Biochemist: The surface the binder covers is a patch of helix residues, with a neighbouring loop and some strand residues at its edge. It belongs to ribosomal-protein-serine N-acetyltransferase from Staphylococcus, and the binder is a nanobody. Both chains are numbered straight through from the first residue shown.

Target sequence: MIGVIGLHYIDLTNKKTSIGYYLAENFQGKGIMTQCTDALIYYIYEELDINRIEIRMSTNNVRSRTILERLGFTQEGILRSNERIQGQFSDSYVYSFVKSRVL

Starting binder sequence: QVQLQESGGGLVQAGGSLRLSCAASGSISSIVAMGWYRQAPGKQRELLASINRFGGTRYADSVKDRFTISRDNAKNTVYLQINSLKPEDTAVYYCNSLSIISPDDDKDYWGQGTQVTVSS

In silico complex, binder last:
Amino acid sequence: MIGVIGLHYIDLTNKKTSIGYYLAENFQGKGIMTQCTDALIYYIYEELDINRIEIRMSTNNVRSRTILERLGFTQEGILRSNERIQGQFSDSYVYSFVKSRVL
Amino acid sequence: QVQLQESGGGLVQAGGSLRLSCAASGSISSIVAMGWYRQAPGKQRELLASINRFGGTRYADSVKDRFTISRDNAKNTVYLQINSLKPEDTAVYYCNSLSIISPDDDKDYWGQGTQVTVSS
Repeated sequence: MIGVIGLHYIDLTNKKTSIGYYLAENFQGKGIMTQCTDALIYYIYEELDINRIEIRMSTNNVRSRTILERLGFTQEGILRSNERIQGQFSDSYVYSFVKSRVL
Repeated sequence: QVQLQESGGGLVQAGGSLRLSCAASGSISSIVAMGWYRQAPGKQRELLASINRFGGTRYADSVKDRFTISRDNAKNTVYLQINSLKPEDTAVYYCNSLSIISPDDDKDYWGQGTQVTVSS
């Protein structure tokens, strides 16, 4: 398995969505992560009128954090023992992007 | 290829302000985010602020109350307004772009840097 982008929810009432990212360790292309994240932001902005995008990412996938931060995501916290991955419990970072409002 | 040209640095008294500019040229459509970094002598380059293609911004905690990133899409230029400057803000400030080169690859492009010196 190369990697998975999974949808946790879409909440149209509150204009928010939550997404999980998994990228296998031996799958090296940081361009894939960047391209997928950029395309996802574009789709959410242009097609879904969503205000808040939440991304959950295992702390075992630390290398992807920099890309999210450069694409405008902010770390909001850590969910302790949020997932079981390959038989081990792991924490998850919570990152968010909130659409800018022009005055 | 993306070329980045910074301007707006200089010498300023503590408490002062500067507006840095970064004009981008070349393969503009490949750019997915632009940002400002700084590097003081003997220290690592640090990310200060970034802006994505849709106007979303992020700031380092150390500067979020004093620095503002913005973009003029018509001029392909990103700005960094740096207010309430302190001597510890003295550094070379670099503009960066994150660009998608191909479906499998991205690349950072950097400007030459502009010096900001804050005197007490």

What holds the two together at the outset?

Structural biologist: Everything here is computed, not measured: a model predicts the interfaces and scores how binding changes, so real binding remains unknown. In the starting model, the binder's CDR1 places Val32 against the target's Asp38 and Leu71. From CDR2, Phe54 sits among the target's Ile41, Tyr42 and Tyr45, Arg53 forms a salt bridge with Asp38, and Arg58 lies over Glu69 and Gly72. Ser50 and Asn52 hydrogen-bond to the target's backbone at Glu69 and Leu71. In CDR3, Asp108 pairs with the target's Arg70, Asp106 hydrogen-bonds to Thr34, and Leu98 and Ile100 supply greasy contact.

Biochemist: Take R58K + D108Y, one substitution in CDR2 and one in CDR3. Is the pair predicted to reduce affinity for the target?

Structural biologist: Yes, predicted affinity seems to decrease, so the starting design stays the working design. Asp108 had a salt bridge with the target's Arg70, and Arg58 hydrogen-bonded to the backbone of Phe73. The model places neither new side chain with confidence. Tyrosine carries no negative charge to pair with Arg70, which probably hurts, but this step can't divide the blame between the two.

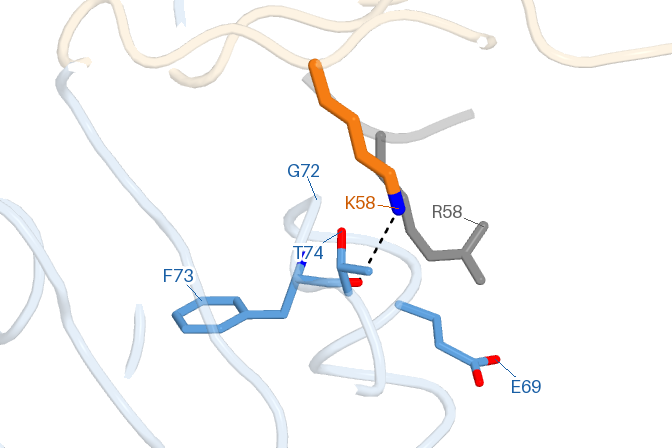
R58K in close-up, with the old side chain gray, the new one orange, and the target's Glu69, Gly72, Phe73 and Thr74 blue. Here and below, any dashes link polar atoms that lie close in one sampled model; some don't hold up in repeat predictions, and the text doesn't count them.

Biochemist: Next, D104G in CDR3. Would that variant be a stronger or a weaker candidate?

Structural biologist: Stronger, by prediction, and it becomes the working design. Asp104 made only slight contact with the target's Gly31. Gly104 instead hydrogen-bonds through its own backbone to Gln35. Perhaps losing the side chain lets the loop come closer. Elsewhere, the binder's Arg58 trades its hydrogen bond at Phe73 for a salt bridge with Glu69, and Asp106 now also touches Thr34.

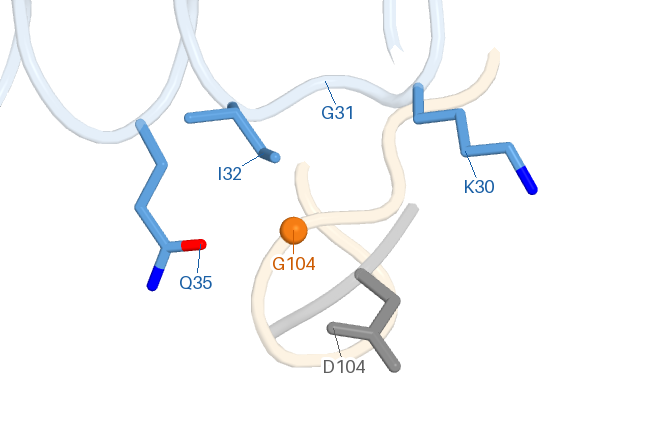
D104G in close-up, with the target's Lys30, Gly31, Ile32 and Gln35.

Biochemist: Now V32L + F54L, in CDR1 and CDR2. Which is predicted to bind more strongly, this variant or the working design?

Structural biologist: The working design, by a wide margin, and it is kept. Val32 rested on the target's Asp38 and Leu71, while Phe54 filled a spot beside Ile41, Tyr42 and Tyr45. Neither leucine gets a reliable position in the model. Leucine is greasy but has no aromatic ring to set against those tyrosines, a likely part of the loss. How much comes from position 32 is unresolved.

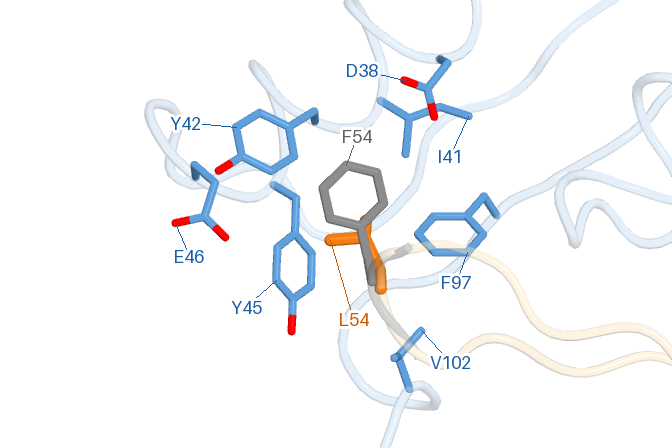
F54L in close-up, with the target's Asp38, Ile41, Tyr42, Tyr45, Glu46, Phe97 and Val102.

Biochemist: Back to CDR3 for S102G + D105L. Does the pair reduce predicted affinity?

Structural biologist: No, affinity is predicted to increase, and both substitutions carry forward. The contacts don't explain why. Position 102 only grazes the target's Gln35 before and after. Asp105 gives up a backbone-to-backbone hydrogen bond with Lys30, and Leu105 merely brushes Gly31. The gain belongs to the pair, since neither change is seen alone.

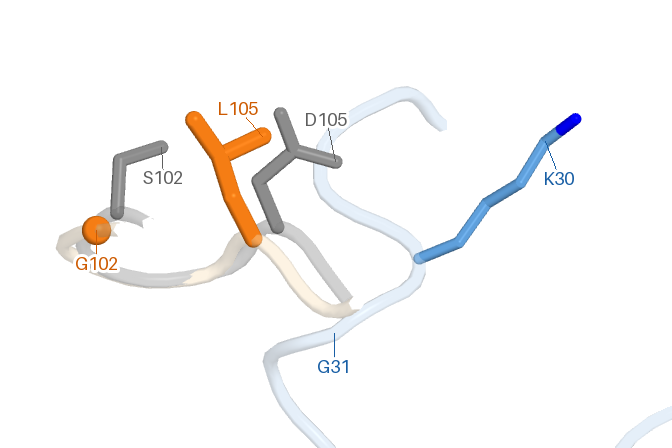
S102G and D105L in close-up, with the target's Lys30 and Gly31.

Biochemist: What about F54Y in CDR2: a stronger or a weaker candidate?

Structural biologist: Weaker, the model suggests, so Phe54 stays. Tyr54 keeps the same neighbours on the target, Ile41, Tyr42 and Tyr45. What it adds is a polar hydroxyl with no listed hydrogen bond, and that is a plausible cost in a mostly greasy contact.

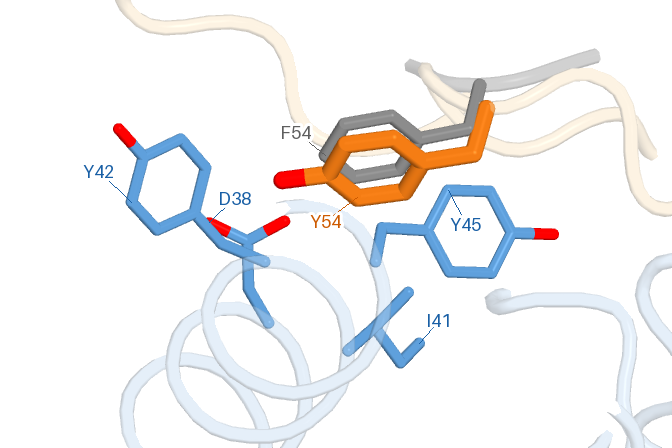
F54Y in close-up, with the target's Asp38, Ile41, Tyr42 and Tyr45.

Biochemist: Then V32K in CDR1. How does it rank against the working design?

Structural biologist: Far below it in predicted binding, and Val32 is retained. The valine lies against the target's Leu71 and Asp38, whereas the lysine has no dependable placement. A positive charge might have been drawn to Asp38, but a long charged chain is a poor replacement for a small greasy one beside Leu71. That is the likelier reading of the loss.

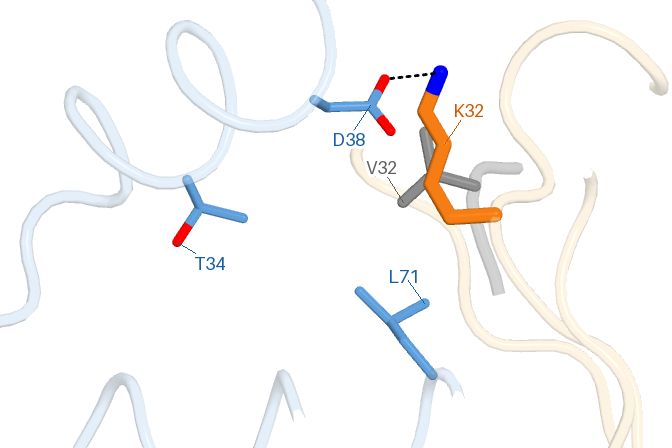
V32K in close-up, with the target's Thr34, Asp38 and Leu71.

Biochemist: In CDR3, does D106T reduce the binder's predicted affinity?

Structural biologist: Yes, and the predicted drop is large; the working design is unchanged. Thr106 still touches the target's Gly31 and Thr34, but the hydrogen bond Asp106 made to Thr34 is gone. So is the negative charge, which probably suits a site next to Lys30. Phe54 also loses contact with Tyr45, and Ile100 with Thr34.

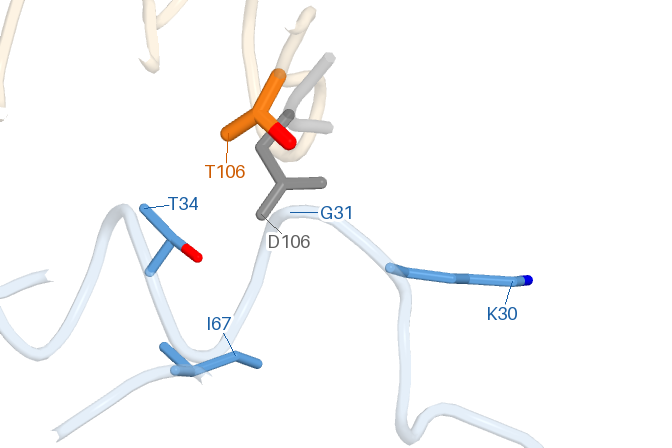
D106T in close-up, with the target's Lys30, Gly31, Thr34 and Ile67.

Biochemist: And G55T in CDR2: stronger or weaker?

Structural biologist: Weaker, according to the prediction, so Gly55 remains. The glycine lightly touches the target's Val102. Threonine reaches Leu103 as well, but just as lightly. The added bulk seems to buy no real contact, though that alone hardly proves why the ranking falls.

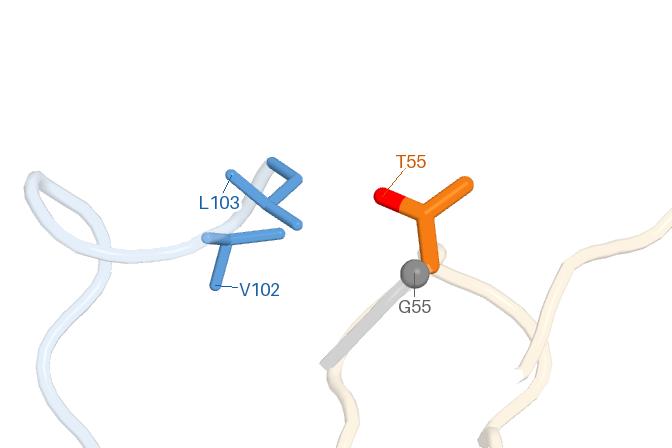
G55T in close-up, with the target's Val102 and Leu103.

Biochemist: Consider P103D in CDR3. Which ranks higher, the variant or the working design?

Structural biologist: The working design is predicted to bind much more strongly, and it stands. Pro103 has only a faint contact with the target's Gln35, and Asp103 has no steady contact at all. So small a change at the surface can't account for so large a loss. Proline restricts the backbone, so the loop's shape may be what suffers.

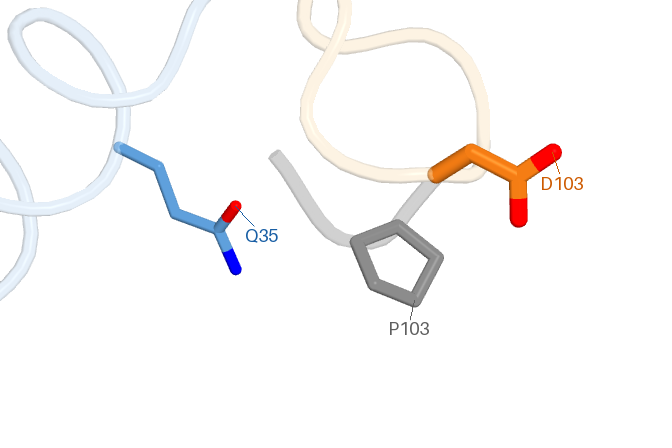
P103D in close-up, with the target's Gln35.

Biochemist: Two CDR2 substitutions now, S50Y + G56S. Do they reduce predicted affinity?

Structural biologist: No, it appears steady, and with no gain the pair isn't carried forward. Ser50 hydrogen-bonds to the target's backbone at Glu69 and Arg70. Tyr50 gives that up but still lies against Arg70. Ser56 makes firmer contact with Phe97 and Val102 than Gly56 did. In the framework, Leu47 gains contact with Arg70 while Tyr37 loses its hydrogen bond there. Gains and losses may simply cancel.

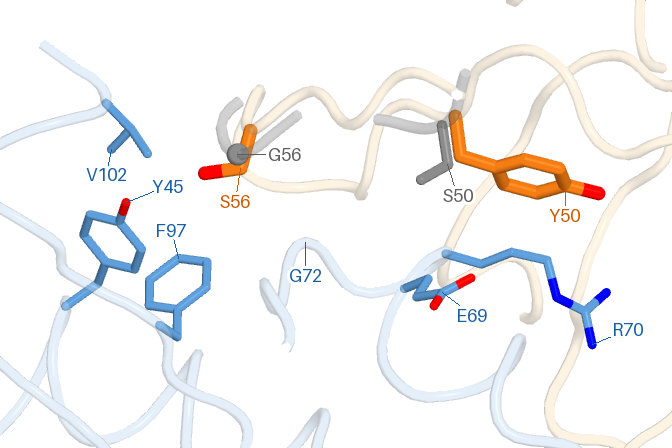
S50Y and G56S in close-up, with the target's Tyr45, Glu69, Arg70, Gly72, Phe97 and Val102.

Biochemist: How about P103S: would it make a stronger or a weaker candidate?

Structural biologist: Weaker, it is predicted, so Pro103 is kept. Serine touches the target's Gln35 as faintly as proline did, so the contacts offer no explanation. Losing proline's restraint on the loop is again a possible reason, and it would fit the aspartate result too.

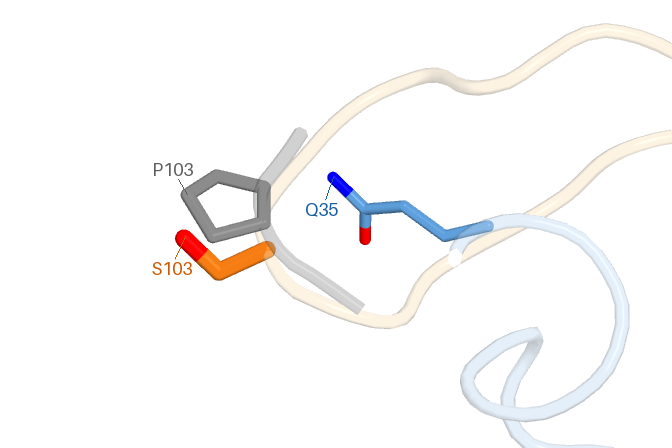
P103S in close-up, with the target's Gln35.

Biochemist: Rank D108N, also in CDR3, against the working design.

Structural biologist: The working design is the stronger predicted binder and remains in place. Asp108 forms a salt bridge with the target's Arg70. Asn108 is close in size and still hydrogen-bonds to that arginine, but it is neutral. The missing charge is the natural suspect.

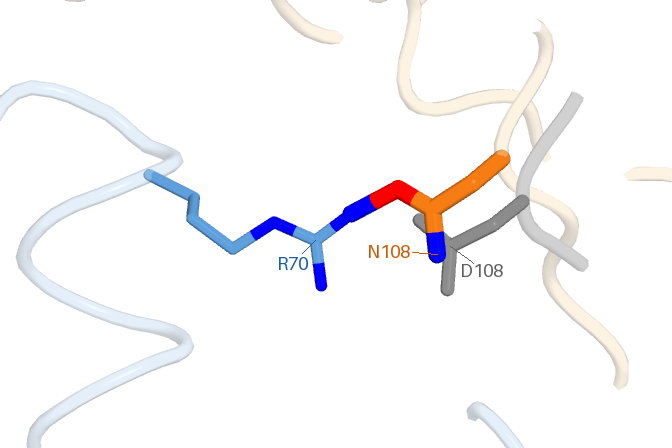
D108N in close-up, with the target's Arg70.

Biochemist: Does D106E reduce predicted affinity?

Structural biologist: Yes, it seems to, and Asp106 stays. Glutamate preserves the negative charge and the hydrogen bond to the target's Thr34. Its contacts shift, though: it lies against Lys30 and Gly31 and no longer rests on Thr34. Ala33 even gains contact with Leu71. The longer side chain probably fits less well, so charge alone doesn't seem to be enough here.

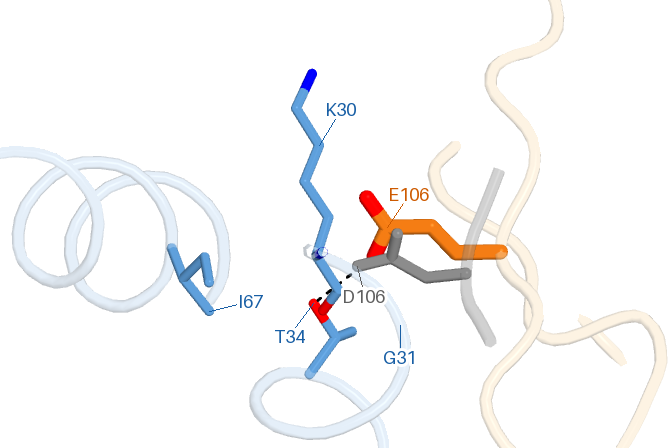
D106E in close-up, with the target's Lys30, Gly31, Thr34 and Ile67.

Biochemist: And V32I in CDR1, stronger or weaker?

Structural biologist: Weaker, on the model's estimate, so Val32 holds its place. Isoleucine touches the same target residues, Asp38 and Leu71. Gly102 gains a backbone hydrogen bond to Gln35, while Ile100 loses contact with Thr34. Isoleucine is just slightly larger than valine, and the space may be too tight for it.

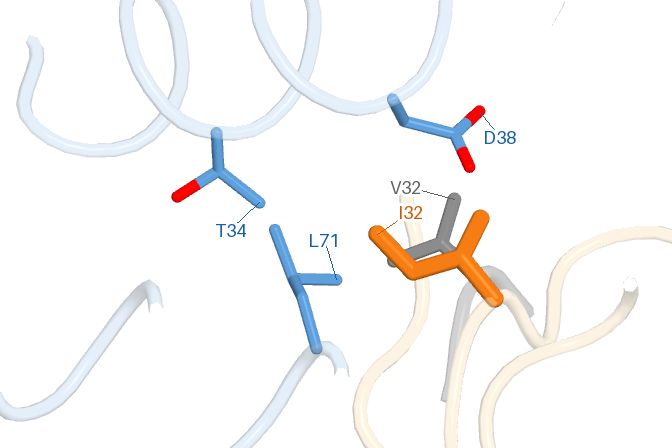
V32I in close-up, with the target's Thr34, Asp38 and Leu71.

Biochemist: For R58N in CDR2, which is predicted to bind more strongly?

Structural biologist: The variant, and it becomes the working design. Arg58 had a salt bridge with the target's Glu69. Asn58 lacks that charge but still covers Glu69 and Gly72, and its side chain hydrogen-bonds to the backbone of Phe73. A shorter, neutral amide may simply suit this spot better. Nearby, Phe54 gains contact with Phe97, Thr57 forms a backbone-to-backbone hydrogen bond with Gly72, and Ala33 meets Leu71 as Val32 lets go of it.

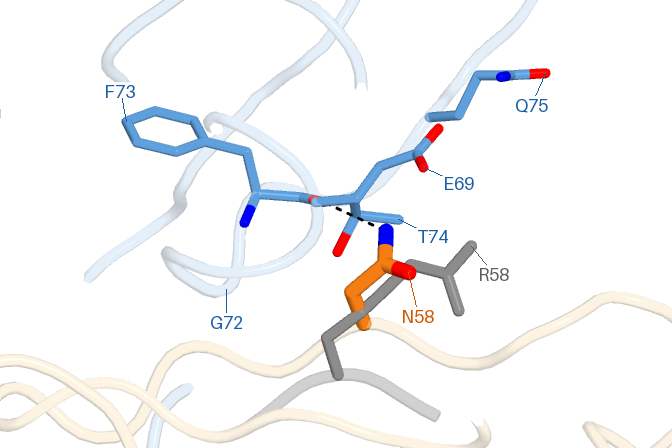
R58N in close-up, with the target's Glu69, Gly72, Phe73, Thr74 and Gln75.

Biochemist: With that in place, does A33W in CDR1 reduce predicted affinity?

Structural biologist: Yes, sharply, and the working design is unchanged. Ala33 sits against the target's Leu71, and the model finds no trustworthy position for Trp33. Tryptophan is far larger, so crowding is the likely trouble.

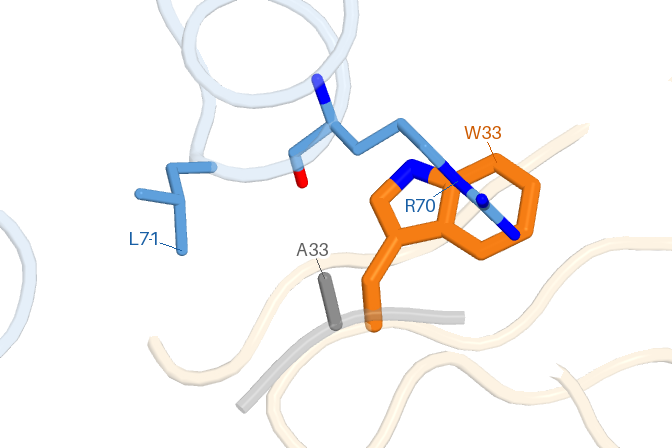
A33W in close-up, with the target's Arg70 and Leu71.

Biochemist: Where does that leave the best design?

Structural biologist: It carries R58N, S102G, D104G and D105L, and is predicted to bind far better than the start, through an interface modelled with moderate confidence.

Final binder sequence: QVQLQESGGGLVQAGGSLRLSCAASGSISSIVAMGWYRQAPGKQRELLASINRFGGTNYADSVKDRFTISRDNAKNTVYLQINSLKPEDTAVYYCNSLSIIGPGLDKDYWGQGTQVTVSS

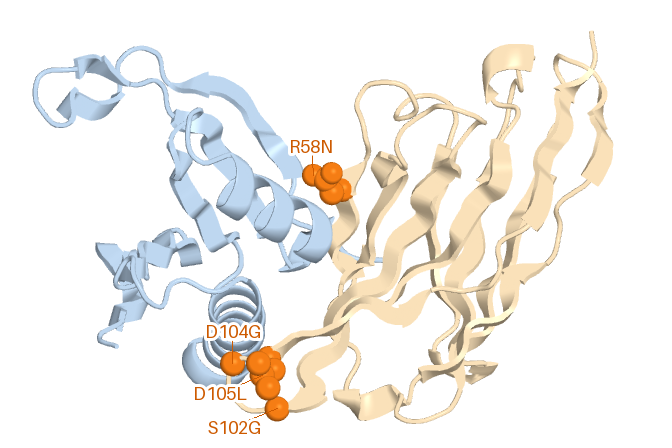
The whole final complex, target pale blue and binder pale orange, with the side chains that differ from the start as orange spheres.

Biochemist: So what does this target want from a binder?

Structural biologist: The predictions favor a negative charge of the right length facing the target's Lys30, Thr34 and Arg70. Aspartate at 106 outranks both threonine and glutamate, and aspartate at 108 outranks asparagine. Near Ile41 and Tyr42, they favor phenylalanine at 54 over tyrosine; leucine did badly there, but only alongside V32L. Beside Asp38 and Leu71, small greasy residues look best: valine at 32 rather than isoleucine or lysine, and alanine at 33 rather than tryptophan.

At 58, a neutral asparagine reaching the backbone of Phe73 is preferred to arginine. In CDR3, glycine at 104 and proline at 103 are favored, as is the pairing of Gly102 with Leu105, whose separate shares are unknown. Gly55 is better left without a side chain than given threonine's. Arg53 with Asp38, Asn52 with Leu71, and Leu98 and Ile100 near Thr34 recur in the starting and final models, but no substitution tests them. What to avoid, then, is bulk at 32 and 33, lost charge at 106 and 108, and replacing Pro103.